Nanobody edits on a loop-rich face of PilT

The binder covers a surface made mostly of loops on the twitching motility protein PilT from a Clostridia bacterium. The patch combines acidic side chains, exposed backbone and a neighbouring polar loop. All structures and binding effects described here come from computation, and none from measurement.

The target sequence, which may be one domain of the protein: MLHLIYGAKGSGKTGKIIDMANDMVGKSDGEVVFLTDTDRYTFKLHYNIRLVNVKEYFIETPGALGGFIGGIMASNADVSHIYIDGIHRMTNMHFDDMEEFFEELDKIGKAHKVELVLTISSDVLPEYMHKYTLERA

The starting nanobody, 119 residues long: QVQLQESGGGLVQSGGSLRLSCAASRNISSFRFVGWYRQAPGNQRELVASILRNGSTYYVDSVKGRFTISRDIAENTVYLQMNSLNPEDTAVYYCKGVLLEGGRRVRYWGKGTQVTVSS

Co-folded model of the target and the binder:
Amino acid sequence: MLHLIYGAKGSGKTGKIIDMANDMVGKSDGEVVFLTDTDRYTFKLHYNIRLVNVKEYFIETPGALGGFIGGIMASNADVSHIYIDGIHRMTNMHFDDMEEFFEELDKIGKAHKVELVLTISSDVLPEYMHKYTLERA
Amino acid sequence: QVQLQESGGGLVQSGGSLRLSCAASRNISSFRFVGWYRQAPGNQRELVASILRNGSTYYVDSVKGRFTISRDIAENTVYLQMNSLNPEDTAVYYCKGVLLEGGRRVRYWGKGTQVTVSS
């Protein structure tokens, strides 16, 4: 199931998702992965979290990001949670135009029993997102 | 086939201590996760403490400072030292181990050991 943490810029989404990821280490029986587009958070994350800066892999579209996430799951069956901060910066696309991307993420997460937690920089969400688990920052 | 066997449960007065043991039939250094869970009557089974392959530990808030998870690789055993016990700790305690087999997580559970804390 997708879990969306939403709110306007400055609402504390990044701090919240970092805290959630840190709290999951050892609580989950699997590996925790954190995807970001910056190295700024390296020292705020638990050392057992696999931190990945997607900019190092030239991820610039929803298709590239979706394939990358699928590749993480395919190469490491121990992954139980993936936390993603900065998805709009990773994909260069407005959330109104990303319905298929989120649907495919939800499908692959369910198929591999991986919980996906994402930040969404908006106070107002497109209707298609209302079927996911929503949490205001 | 992996087997986990809990021991060390029993009846103890409030403020007392117990040490639970989870003996494994396979080298415990191969487990990616070993966790102690508990289930009180009428409640769901909940995580209490865990230890990862690299030795990192986790505790739920209600037991921090009172419980210590540890392992002895030579004895293939994971321990839960429980100090300053109170009646709310009364539950069946289960050991859970996780291995990767054929690229998939395989979860093994012990049969449980009863801990009863009297007031």

Residues are numbered sequentially along each chain, without an antibody numbering scheme. At the start, the nanobody's CDR1 and CDR3 loops face the target's Asp29 and Asp78, its CDR2 meets the target's Gly26, Lys27 and Asn48, and its framework Leu47 rests on Lys27. Every edit is to the nanobody, and each variant is built on the running best, initially the starting design.

In predicted binding, is the Y58F and R105N variant an improvement or a regression over the running best? A large regression, and both edits are dropped. Tyr58 in CDR2 lies against the target's Gly26 and Lys27, while Arg105 in CDR3 hydrogen-bonds to the target backbone from Ala77 to Val79. The variant gives up a hydroxyl and a long, positive side chain, and no reliable pose emerges. The two effects cannot be separated.

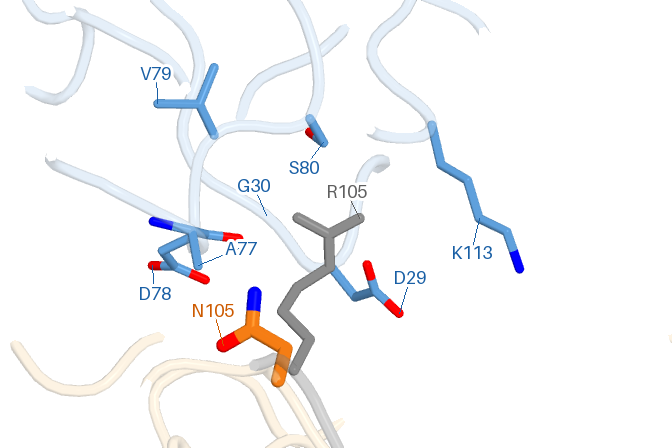
R105N is overlaid on the earlier pose near the target's Asp29, Ala77 and Asp78, with the old side chain gray, the new one orange and target residues blue. Here and below, any dashes link polar atoms that lie close in one sampled model; the discussion ignores those that don't recur across predictions.

Does the S56Y variant show enhanced predicted affinity over the running best? Yes, greatly enhanced, and it becomes the running best. Ser56 in CDR2 hydrogen-bonds to the target's Asn48, whereas tyrosine reaches Val25 and His46 and packs against them. The ring probably covers surface that serine is too small to reach. The binder's Arg32 also gains contact with the target's Gly30 and the backbone of Asp29.

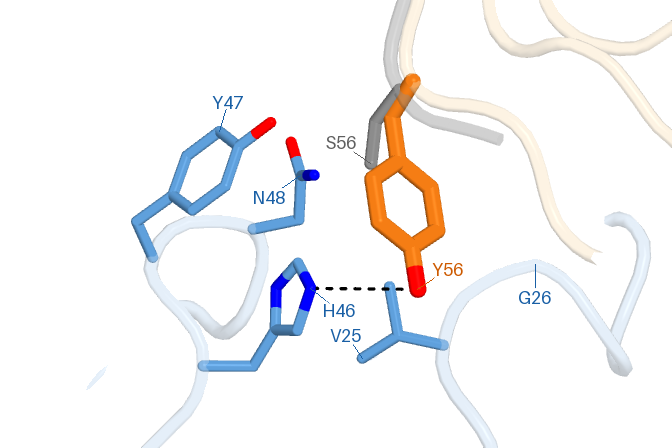
S56Y is shown beside the target's Val25, His46 and Asn48.

How, is the L52F and R107N variant expected to fare against the running best? It fares worse, and neither edit is kept. Leu52 in CDR2 only grazes the target's Gly26 and Asn48, while phenylalanine settles against Gly26 and Asp29. In CDR3, neutral asparagine gives up Arg107's salt bridge to the target's Asp29, and the binder's Arg32 loses its newly gained contacts. The missing charge may outweigh the added packing, though neither edit is tested alone.

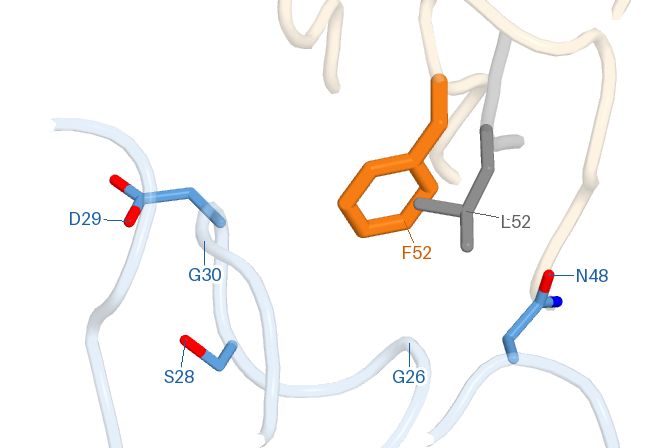
L52F is shown with the target's Gly26, Asp29 and Asn48.

A basic question: what does R105K do to predicted affinity for the target? It raises it, and the edit is carried forward. In the running best, Arg105 forms a salt bridge with the target's Asp29 and hydrogen-bonds to the backbone from Ala77 to Val79. Lysine gives up those hydrogen bonds but pairs with both Asp29 and Asp78. A compact charge shared between the aspartates seems to suit this site, even though the binder's Leu100 loses its packing on Asp78.

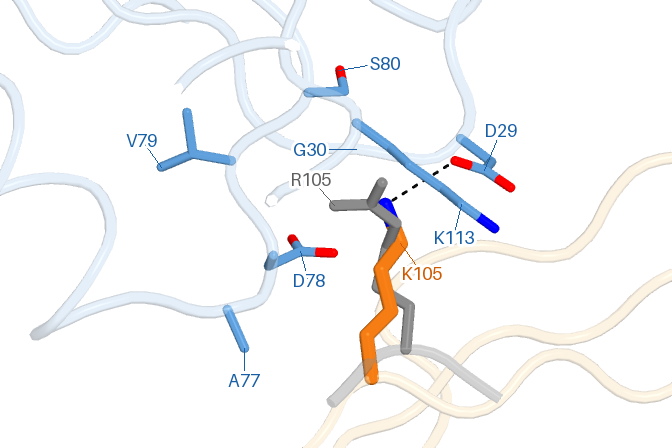
R105K is shown with the target's Asp29, Ala77 and Asp78.

Is the K105F variant a predicted improvement or a regression? A large regression, so lysine stays. Phenylalanine packs against the target's Asp78 and hydrogen-bonds to it through its own backbone, but the salt bridges to Asp29 and Asp78 vanish. A nonpolar ring cannot balance carboxylates, which likely explains why fresh CDR2 contacts with the target's Tyr47 and Asn48 do not compensate.

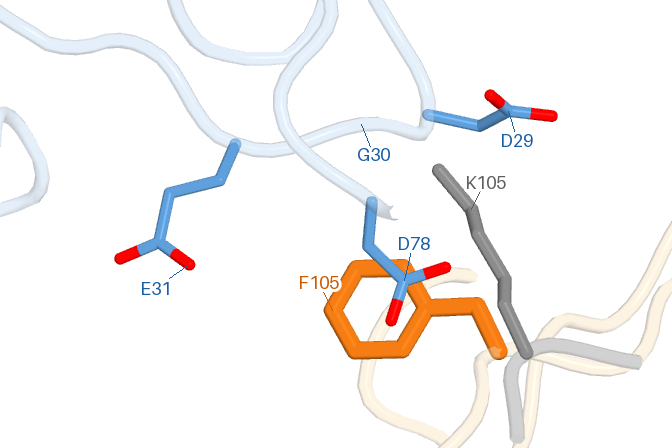
K105F is shown with the designs superposed, near the target's Asp29 and Asp78.

Does the F33H variant show enhanced affinity in the predictions? No, it is greatly diminished, and the edit is set aside. Phe33 in CDR1 packs against the target's Ser28 and Asp29. The smaller, more polar histidine keeps Asp29 and hydrogen-bonds to the backbone of Gly26, but leaves Ser28. The binder's Arg32 gains a salt bridge to the target's Glu31, while Lys105 loses its bridge to Asp78. The cost may lie in this rearrangement more than in histidine itself.

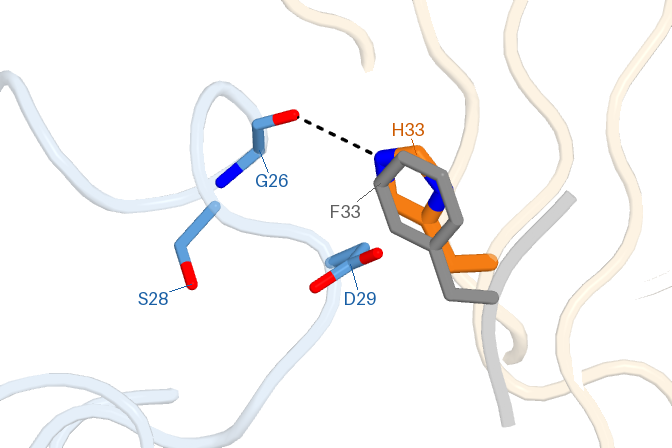
F33H is shown against the target's Gly26, Ser28 and Asp29.

How is the R32K and F33H variant predicted to fare against the target? It fares worse than the running best and is discarded. His33 again bonds to the target's Gly26 backbone and packs on Asp29. Next to it in CDR1, Arg32 offers a salt bridge to the target's Asp78, a hydrogen bond to the Asp29 backbone and packing on Gly30 and Asp78. Lysine retains only the Asp78 packing. The drop is smaller than with F33H alone, so it cannot simply be blamed on lysine.

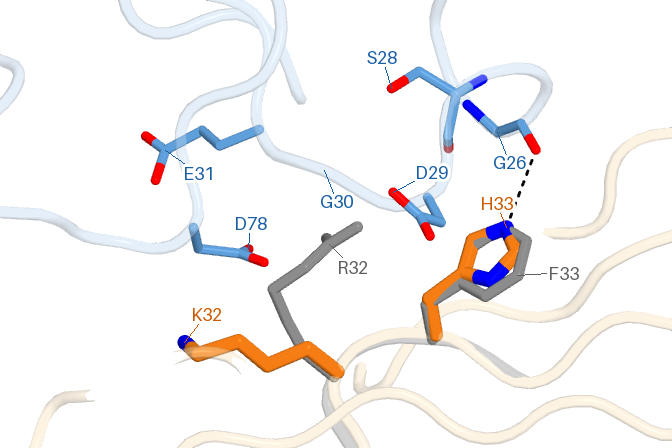
R32K and F33H are shown with the target's Gly26, Asp29 and Asp78.

What does F33M do to modelled affinity? It reduces it sharply, and Phe33 remains. Methionine touches the target's Asp29 but not Ser28, and the whole pose shifts. The binder's Leu47, Ser50 and Asn54 lose their respective holds on the target's Lys27, Gly26 and Asn48. A flexible chain may brace this loop less well than a flat ring.

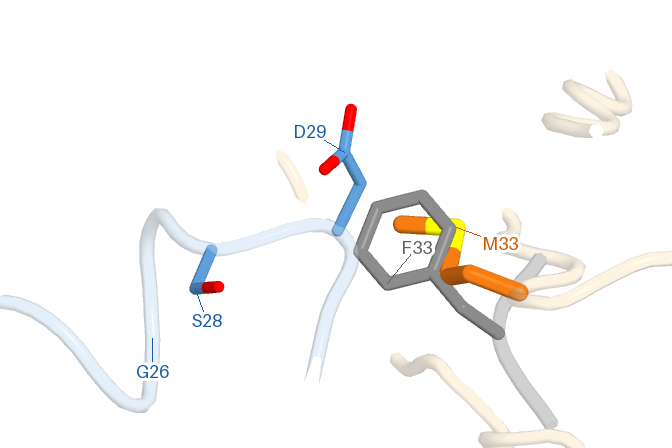
F33M is shown next to the target's Gly26, Ser28 and Asp29.

For predicted binding, is the Y56L variant an improvement or a regression? A large regression, so it is not kept. Tyr56 packs on the target's Val25 and His46 and, in the running best, also hydrogen-bonds to His46. With leucine, no dependable pose is found. Hydrophobicity alone appears insufficient here, since leucine lacks tyrosine's reach, flat face and hydroxyl.

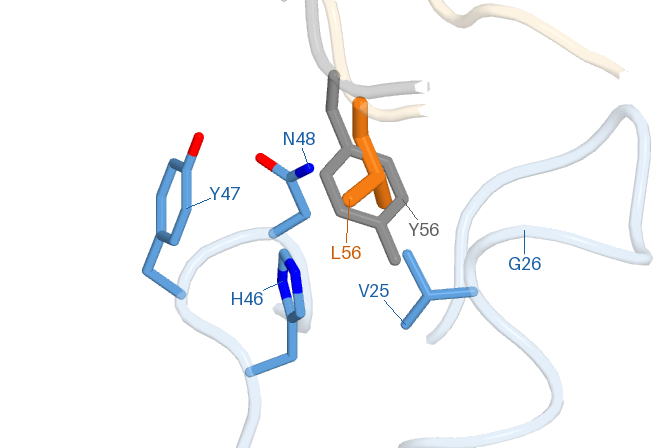
Y56L is shown near the target's Val25, His46 and Asn48.

Does the R104F variant show enhanced computed affinity over the running best? No, it is comparable, and Arg104 stays. Arginine and phenylalanine alike only brush the target's Ala77. This CDR3 position sits at the rim of the interface, which probably explains why trading a charge for a ring matters so little.

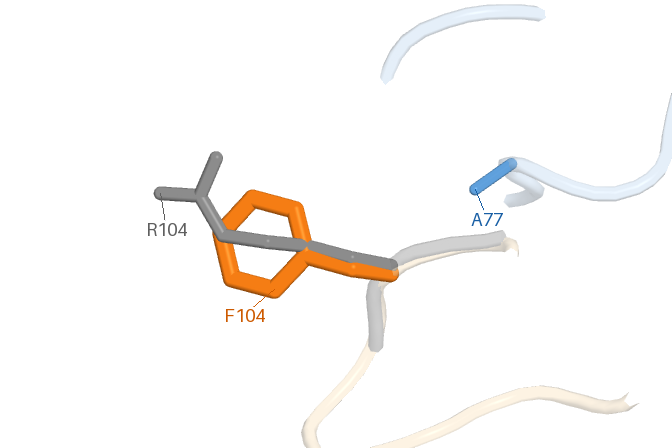
R104F is shown with the target's Ala77.

Briefly, how is the G103L and R107I variant expected to fare? It fares worse, and both CDR3 edits are left behind. Gly103 has only glancing contact with the target's Ala77, and leucine is just as loosely placed near Ala111 and Lys113. Isoleucine loses Arg107's salt bridge to the target's Asp29 and finds no lasting partner. The pose moves, breaking the link between the binder's Arg32 and the target's Asp78. Lost charge, a stiffer loop or both could be responsible.

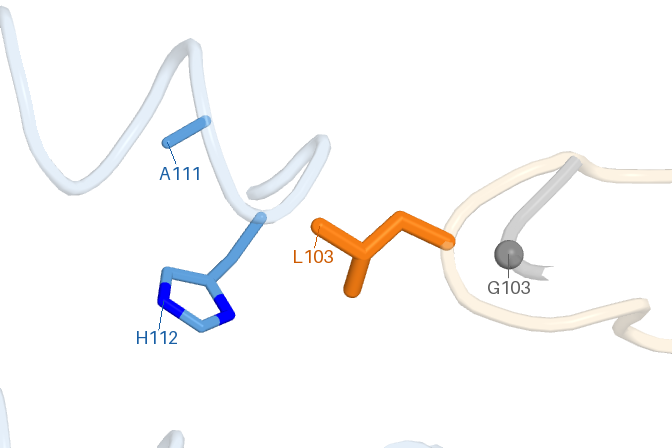
G103L is shown with the designs superposed, near the target's Ala111 and His112.

What do R32S and K105F together do to predicted affinity? They reduce it greatly, and neither is retained. Ser32 makes none of arginine's steady contacts with the target's Asp29, Gly30 and Asp78, and Phe105 merely rests against Asp78. Removing positive charge from both CDR1 and CDR3 plausibly suits this acidic patch poorly. Since K105F alone already causes a large drop, serine's share is unknown.

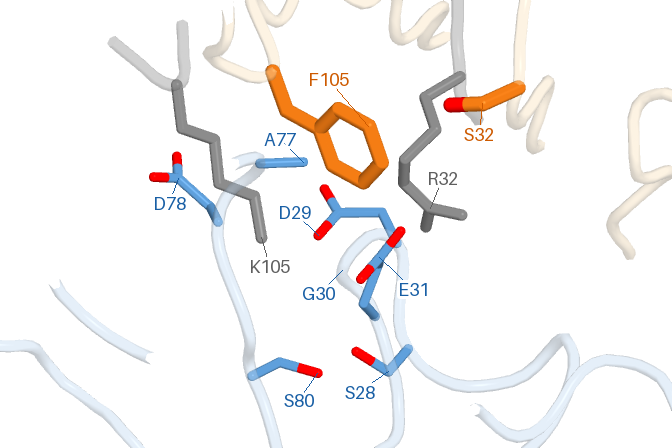
R32S and K105F are shown with the target's Asp29, Gly30 and Asp78.

Is the N54I variant an improvement or a regression in modelled binding? A large regression, so asparagine stays. Asn54 in CDR2 hydrogen-bonds to the target's Asn48, and with isoleucine the binder has no convincing placement. A branched, nonpolar side chain cannot make that bond and may also strain the CDR2 turn, where asparagine is often well suited.

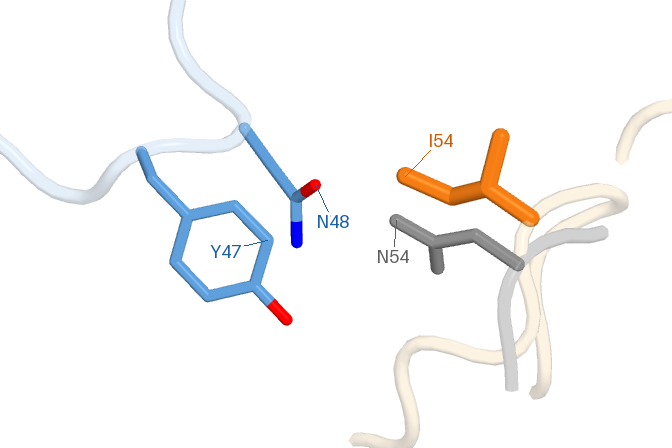
N54I is shown beside the target's Tyr47 and Asn48.

Does the F33H and V98S variant show enhanced predicted affinity? Yes, enhanced, and both edits enter the running best. Where Phe33 packs on the target's Ser28 and Asp29, histidine now hydrogen-bonds to the backbone of Gly26 and Ser28 and packs on Gly26 and Asp29. In CDR3, serine hardly reaches Asp29, which Val98 lies against. The binder's Lys105 keeps its salt bridges and adds a bond to the Asp29 backbone.

Because F33H alone is predicted to be much worse, its effect evidently depends on its surroundings. The smaller serine may give histidine room to settle, but V98S is never tested alone.

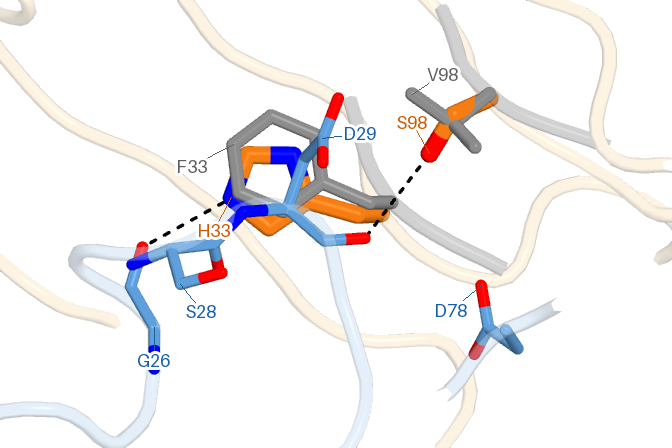
F33H and V98S are shown with the target's Gly26, Ser28 and Asp29.

How is the S50G variant predicted to fare against the running best? It fares worse, and serine is kept. Ser50 in CDR2 hydrogen-bonds to the target's Gly26 backbone, which glycine scarcely contacts. The binder's His33 also loses its bond to the target's Ser28, suggesting that the small hydroxyl helps hold this loop in position for its neighbours.

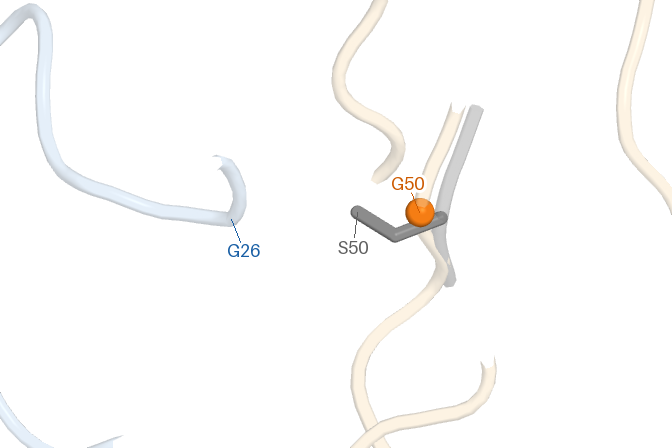
S50G is shown with the target's Gly26.

What does Y56S do to computed affinity for the target? It reduces it sharply, so tyrosine remains. Returning to serine removes the packing on the target's Val25 and His46 and leaves only faint contact with Asn48. The pose slides, parting the binder's His33 from the target's Gly26 and breaking Arg32's salt bridge to Asp78. Together with S56Y and Y56L, this suggests that tyrosine anchors the wider interface.

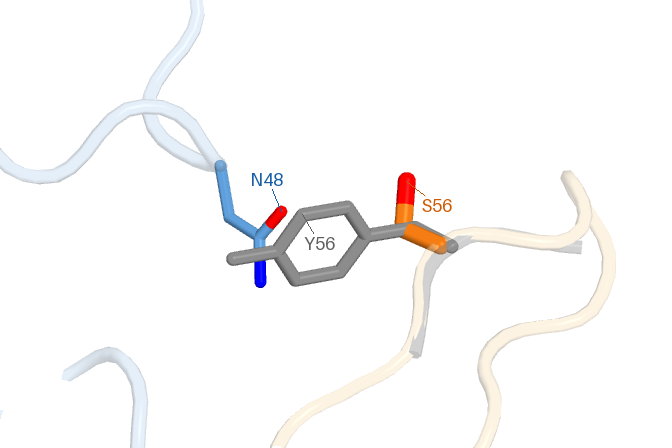
Y56S is shown with the designs superposed, near the target's Asn48.

In predicted binding, is the L100F variant an improvement or a regression? A large regression, and the edit is dropped. In the running best, Leu100 in CDR3 packs on the target's Ala77 and Asp78, and phenylalanine does the same. The binder's His33 loses its bond to the target's Ser28 backbone, perhaps because the ring nudges the loops, but the contacts do not fully explain so large a drop.

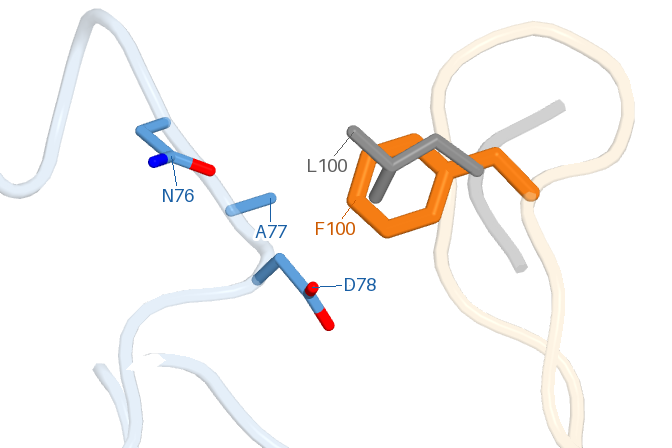
L100F is shown with the target's Asn76, Ala77 and Asp78.

Does the L100Y variant show enhanced predicted affinity over the running best? No, it is greatly diminished, and leucine stays. Tyrosine only skims the target's Ala77 and Asp78, where leucine packs. The binder's Arg32 loses packing on Asp78, and His33 loses its Gly26 packing and Ser28 bond. Both aromatic replacements disturb His33, which suggests that a ring fits this spot poorly.

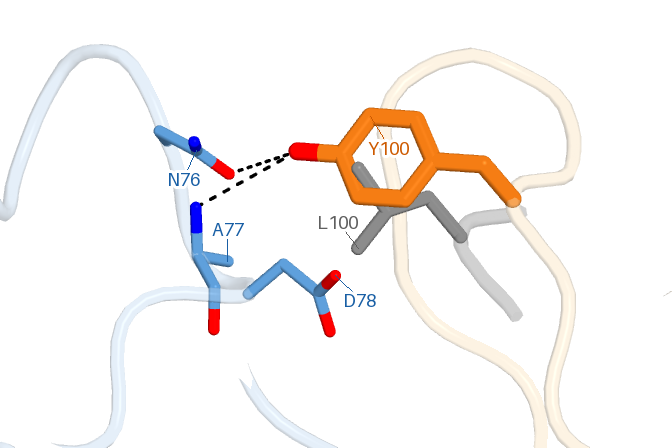
L100Y is shown with the target's Asn76, Ala77 and Asp78.

The best design overall carries F33H, S56Y, V98S and R105K. It is predicted to bind far better than the starting nanobody, with a confidently modelled interface.

Its sequence: QVQLQESGGGLVQSGGSLRLSCAASRNISSFRHVGWYRQAPGNQRELVASILRNGYTYYVDSVKGRFTISRDIAENTVYLQMNSLNPEDTAVYYCKGSLLEGGRKVRYWGKGTQVTVSS

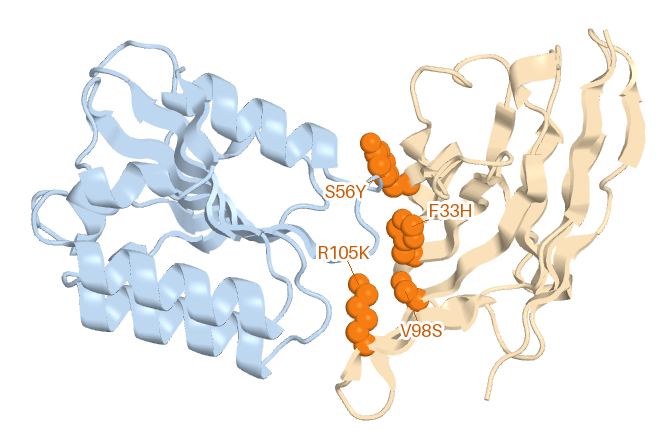
The whole final complex is shown with the target pale blue, the binder pale orange and side chains that differ from the start as orange spheres.

What, then, does this target want from a binder? The predictions favor positive charge around the target's Asp29 and Asp78. The binder's Arg32 pairs with Asp78, Lys96 and Arg107 pair with Asp29, and Lys105 reaches both. Lysine is preferred to arginine at 105, while the separate worth of the other charges is less certain.

They also favor tyrosine at binder position 56, covering the target's Val25 and His46, and asparagine at 54 to meet Asn48. The exposed backbone of the target's Gly26 and Ser28 suits hydrogen bonds from Ser50 and His33, although histidine is favored only in the variant with Ser98. Leucine at 100 fits against the target's Ala77 and Asp78, and the binder's Leu47 and Tyr58 rest on Lys27.

The predictions argue against neutralizing the charges that face the aspartates, and against leucine or serine at 56, isoleucine at 54, glycine at 50, methionine at 33 and aromatic rings at 100. Position 104, at the rim, tolerates phenylalanine but gains nothing from it.